Researcher: The target is the mercuric resistance operon regulatory protein from Pseudomonadota: MEHTLTIGKLASAAGVGVETVRYYQRCGLLPVPERAFGAIRQYSEQSLQRLHFIRQAQSLGFTLDEVRILLRQNDGNTCGTARALAEQKLTLVEERLKDLRRLRAELKTLIGQCHTHGNEASCPLIDTLSANMRSEGSHEPSMSASANARQCCGE

The starting design is an 87-residue minibinder: SGFRAKFIRAINLMKKHEVDPDNMIEGFQEQGNPAAVEIARAAKDAIPAGEDGAEAVIDALVRKNEGKPEFEAAMDEILRDLEKVEQ

Where do they meet?

Modeller: The site includes the target's helical residues I7, G8, K9, S12, V18 and R22, and loop residues around T6 and from R35 to Q42. The binder faces it with the end of helix 1, the following loop, and helices 2 and 5. Every structure, gain, loss and neutral effect here is a computational estimate, not a measurement. Each mutant is compared with the reference, the best design so far.

Researcher: What does E to M at binder position 18 do to complex formation?

Modeller: It is predicted to leave it about the same, so the reference stands. Like E18, methionine in this loop makes backbone hydrogen bonds to the target's T6 and G8 and packs against G8 and K9. The hydrogen bond to S12 becomes packing, and the binder's E30 loses its salt bridge to the target's R41.

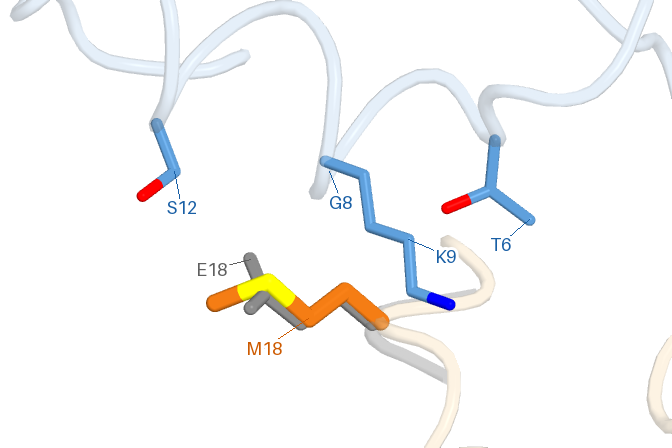
E to M at position 18, with the old side chain gray, the new one orange, and target T6, G8, K9 and S12 blue. These views use one predicted model apiece and draw its polar contacts as dashes; only those that persist from model to model count as bonds in the text.

Researcher: E to Q at position 26: gain, loss or wash?

Modeller: A large predicted loss, so we keep E26. This helix 2 glutamate forms a salt bridge with the target's R22. Glutamine is similar in size but neutral, which suggests the charge matters, though the mutant cannot be placed reliably on the target.

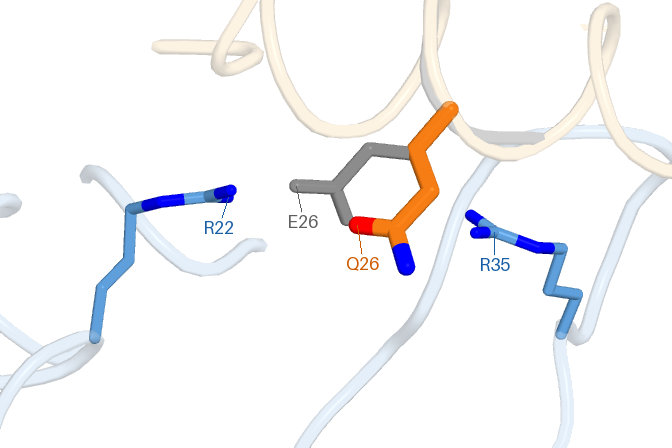
E to Q at position 26, laid onto the reference pose, with target R22 and R35.

Researcher: Can I order E to D at position 18 without losing binding?

Modeller: No, binding is expected to drop. The mutant's placement is uncertain, so its contacts are unknown. Aspartate keeps the charge and fares worse, while methionine drops it and holds level, so the loop probably needs length here to reach the target's K9 and S12.

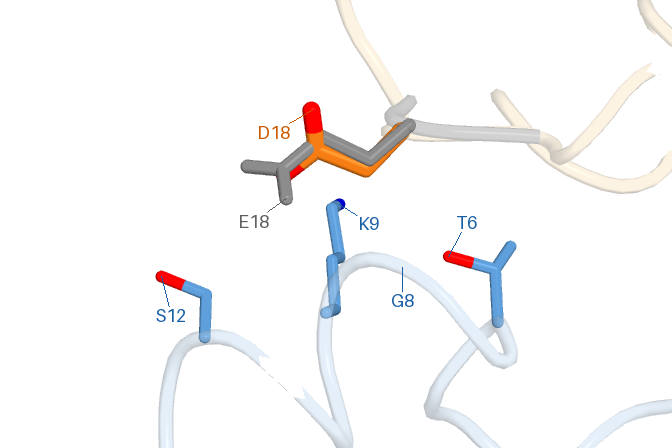
E to D at position 18, with target T6, G8, K9 and S12.

Researcher: What's the verdict on Q to F at position 31?

Modeller: Favorable: stronger predicted binding, and this becomes the reference. Q31, in helix 2, hydrogen bonds to the backbone of the target's G38. Phenylalanine instead lies against R35, G38 and A39, whose small or aliphatic surfaces plausibly suit a flat ring. The binder's N23 also gains a hydrogen bond and packing with the target's R41, and M24 meets I40, while D81 and V85 lose their packing on F37.

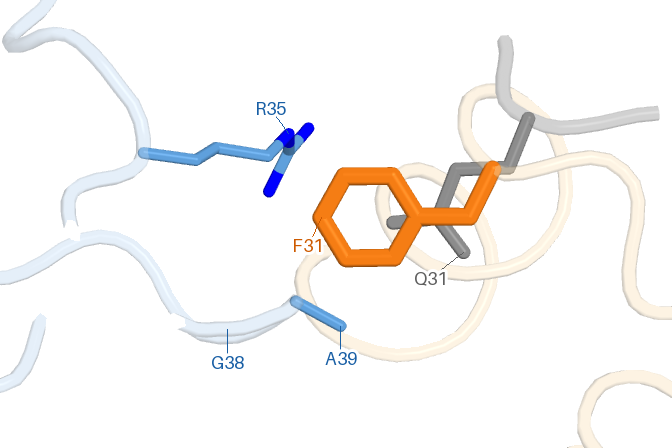
Q to F at position 31, with target R35, G38 and A39.

Researcher: Does E to Q at position 30 weaken or strengthen the grip?

Modeller: It weakens it in the prediction, so E30 stays. From helix 2, the glutamate forms salt bridges with the target's R35 and R41, whereas glutamine only hydrogen bonds to R35. The binder's E26 picks up a bridge to R35, apparently too little to compensate.

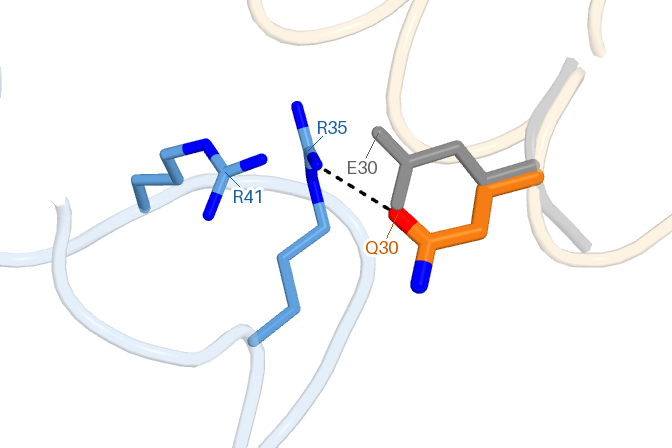
E to Q at position 30, with target R35 and R41.

Researcher: With F31 in place, does E to M at position 18 affect binding?

Modeller: It isn't predicted to, and E18 stays. The loop's backbone bonds to the target's T6 and G8 persist, and packing again replaces the hydrogen bond to S12.

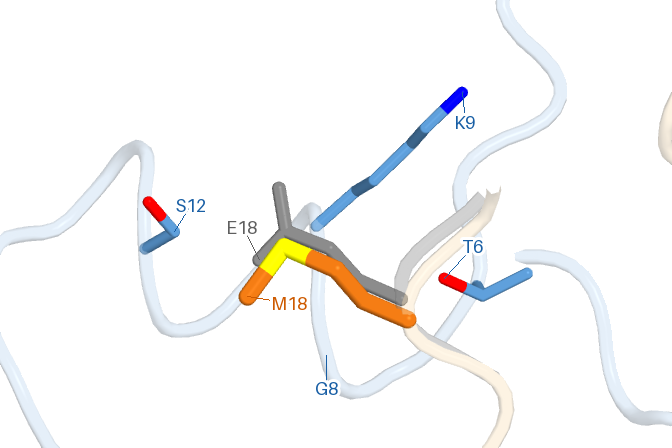
E to M at position 18 in the F31 design, with target T6, G8, K9 and S12.

Researcher: How does P to A at position 48 affect complex formation?

Modeller: Complex formation is predicted to be disfavored, so we keep proline. Neither residue at this helix 3 position touches the target consistently, and the contacts give no explanation. Proline's rigidity may help shape the binder, but that is a guess.

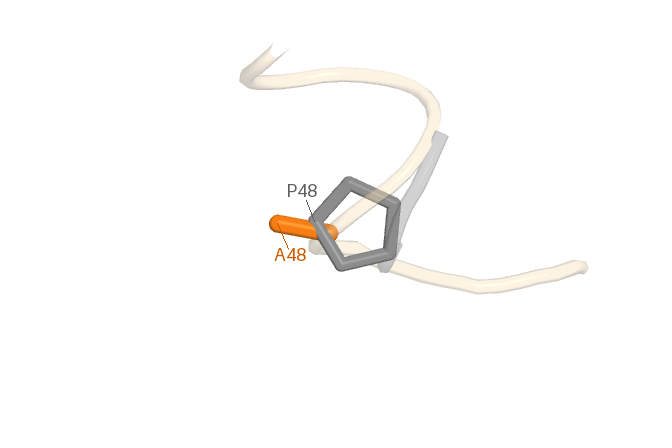
P to A at position 48, with no target residue near enough to draw.

Researcher: Is G to A at position 27 a gain, a loss or a wash?

Modeller: A predicted loss, and G27 stays. This helix 2 glycine only grazes the target's R35 and A39, while alanine packs against them. However, the binder's N23 loses its hydrogen bond and packing with R41, and H17 its bond to K9. The added methyl may prevent the helix from settling close.

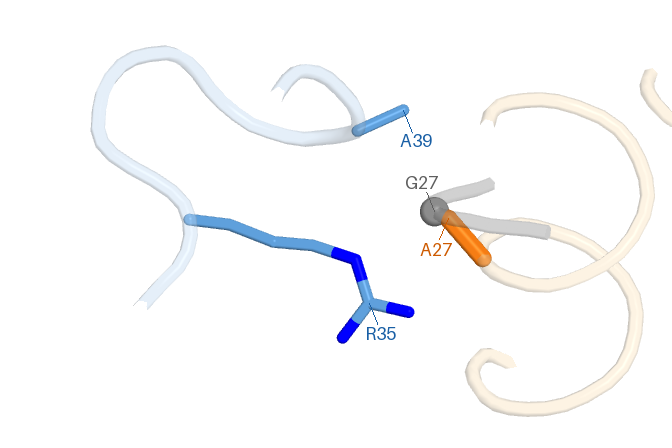
G to A at position 27, with target R35 and A39.

Researcher: Could I order H to N at position 17 and keep binding?

Modeller: Yes, predicted binding improves, making this the new reference. Both residues, in helix 1, make a backbone hydrogen bond to the target's T6. Asparagine gives up histidine's bond to K9, so the contacts don't account for the gain.

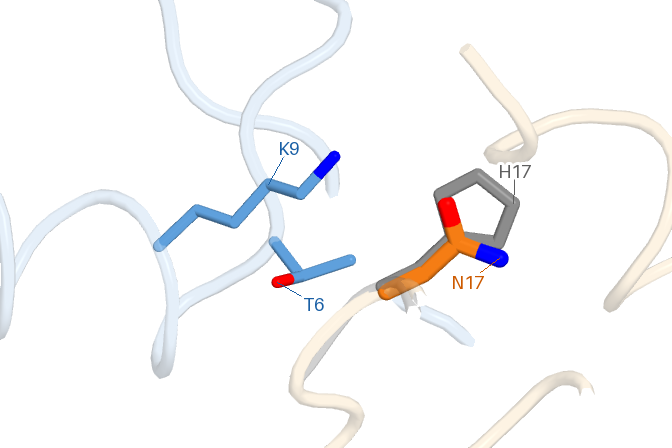
H to N at position 17, with target T6 and K9.

Researcher: And the verdict on F to W at position 31?

Modeller: Unfavorable: weaker predicted binding, so F31 remains. Tryptophan still covers the target's G38 and A39 but loses R35. Glutamine also lacks that packing, so the patch seems to favor a ring of phenylalanine's size and shape.

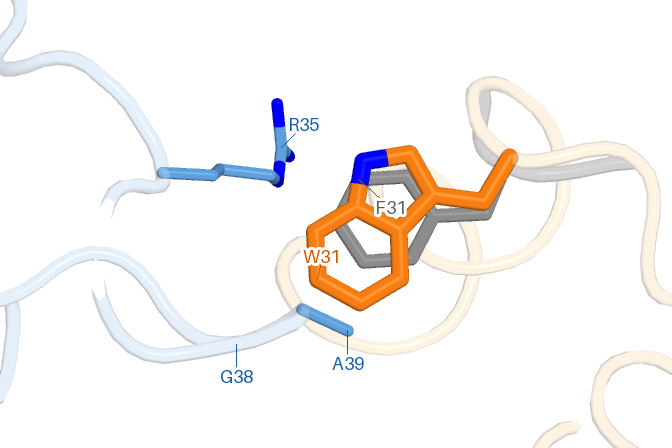
F to W at position 31, with target R35, G38 and A39.

Researcher: Does N to D at position 23 tighten or loosen the grip?

Modeller: It is predicted to tighten it, and D23 joins the reference. Aspartate keeps this helix 2 position's packing on the target's R41 and the bond to its backbone. It adds salt bridges with R35 and R41, plus a backbone hydrogen bond to R35. Putting charge between the arginines without adding bulk probably explains the gain. The binder's E26 also bridges to R35, and Q87 bonds to the backbone of the target's T4.

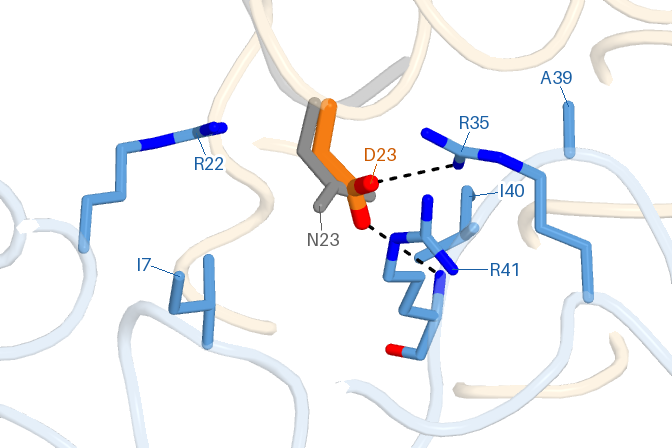
N to D at position 23, with target residues including R22, R35 and R41.

Researcher: Tell me whether E to M at position 18 affects binding in this reference.

Modeller: It doesn't appear to in the prediction, so we retain E18. Methionine preserves the backbone bonds and packs against the target's G8, K9 and S12, although the binder's Q87 lets go of T4. Charge again looks dispensable at 18.

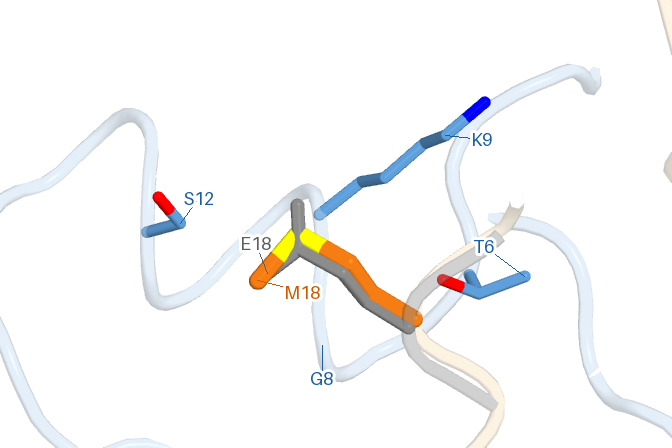
E to M at position 18 in the D23 design, with target T6, G8, K9 and S12.

Researcher: What happens to complex formation with D to E at position 52?

Modeller: It is predicted to be essentially unaffected, and D52 stays. The mutation preserves the charge at a helix 4 position where neither residue has lasting contact with the target.

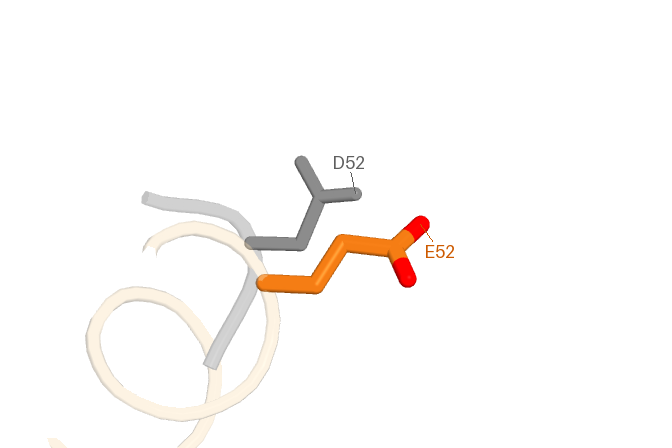
D to E at position 52, with no target residue within drawing range.

Researcher: N to W at position 17: gain, loss or wash?

Modeller: A computed wash, so N17 stays. The bond to the target's T6 uses the binder's backbone and survives the bigger side chain. The binder's E18 gains a salt bridge with K9, while V85 loses its packing on Q42 and Q87 its bond to T4. These shifts may cancel.

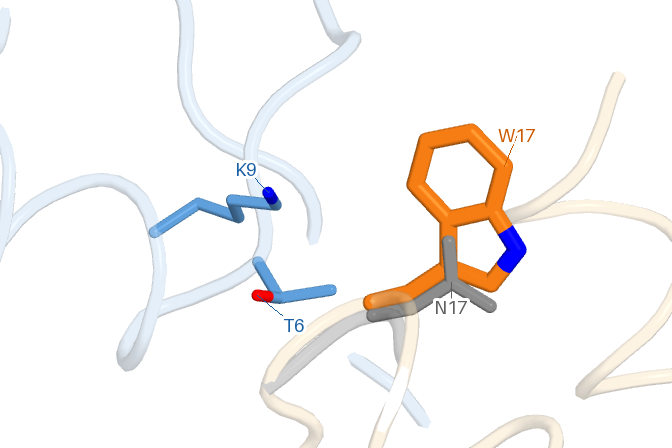
N to W at position 17, with target T6 and K9.

Researcher: Can I order I to L at position 11 without weakening binding?

Modeller: Yes, binding is expected to hold steady, though the reference keeps I11. These similarly sized hydrophobic residues in helix 1 make no persistent contact with the target.

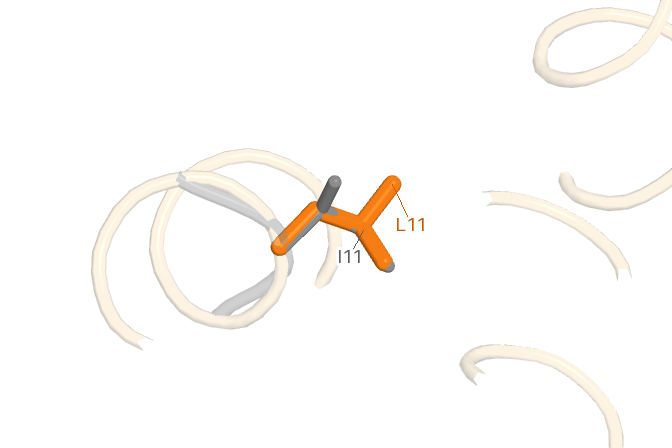
I to L at position 11, with no target residue close enough to show.

Researcher: What's the verdict on Q to S at position 87?

Modeller: Indifferent: no real predicted change, so Q87 stays. The binder's terminal residue trades a hydrogen bond to the backbone of the target's T4 for one to K9. Either polar contact seems to serve.

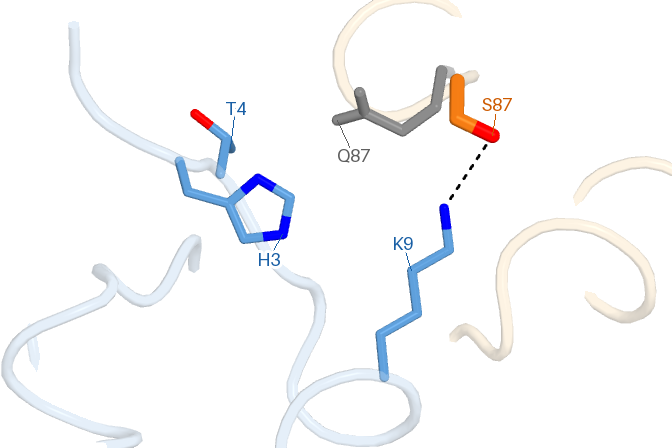
Q to S at position 87, with target H3, T4 and K9.

Researcher: With D23 present, does E to Q at position 30 weaken or strengthen the grip?

Modeller: Neither: the modelled grip is essentially unchanged, and E30 remains. Here the glutamate bridges only to the target's R35, and glutamine substitutes a hydrogen bond. The binder's D23 now pairs with both R35 and R41, which may be why a mutation that was costly earlier is tolerated.

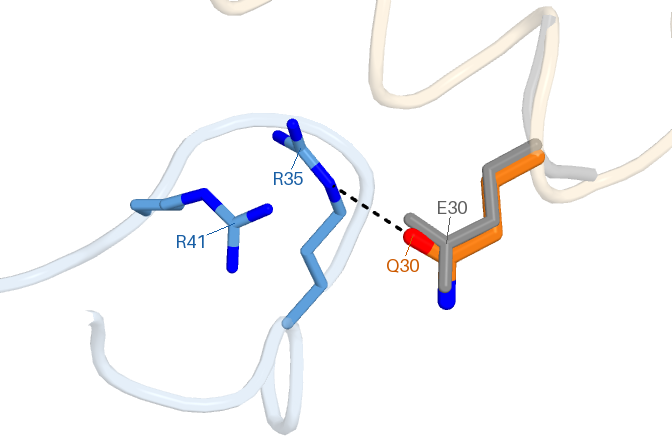
E to Q at position 30 in the D23 design, with target R35 and R41.

Researcher: Does L to Y at position 82 affect binding?

Modeller: It seems to: predicted binding weakens sharply, so L82 stays. Both residues pack from helix 5 against the target's I40. With tyrosine, though, the binder's V19 and M24 lose I40, and K84 loses its bond to the backbone of F37. The larger ring probably crowds a snug hydrophobic cluster.

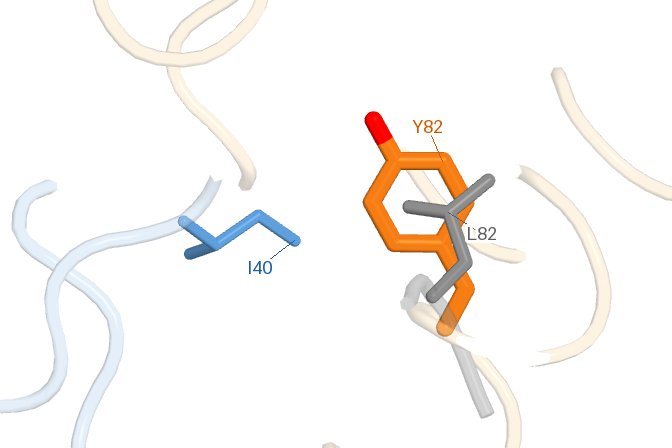
L to Y at position 82, with target I40.

Researcher: Which design comes out best overall?

Modeller: The one combining Q to F at position 31, H to N at position 17 and N to D at position 23. It is predicted to bind far better than the start, with a confidently modelled interface: SGFRAKFIRAINLMKKNEVDPDDMIEGFQEFGNPAAVEIARAAKDAIPAGEDGAEAVIDALVRKNEGKPEFEAAMDEILRDLEKVEQ

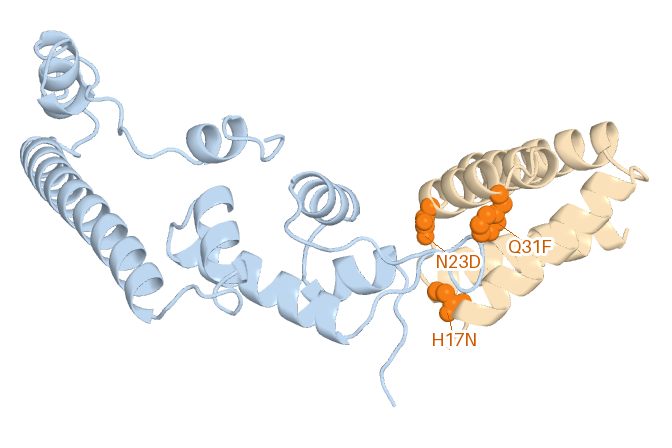
The final complex, with the target pale blue, the binder pale orange and the side chains that differ from the start as orange spheres.

Researcher: So what does this target want from a binder?

Modeller: The predictions favor acidic side chains facing the target's R22, R35 and R41, supplied by the binder's D20, D23, E26 and E30. Charge helps at 23, looks crucial at 26, and matters less at 30 once D23 is present. They also favor closely fitted packing: F31 over the target's R35, G38 and A39, and V19, M24, L82 and V85 around its I40. Positions 17 and 18 hold the target's T6 and G8 through backbone bonds, with asparagine or tryptophan suiting 17 and a long side chain suiting 18. They argue against neutralizing E26, shortening E18, replacing P48 with alanine, or adding bulk with alanine at 27, tryptophan at 31 or tyrosine at 82.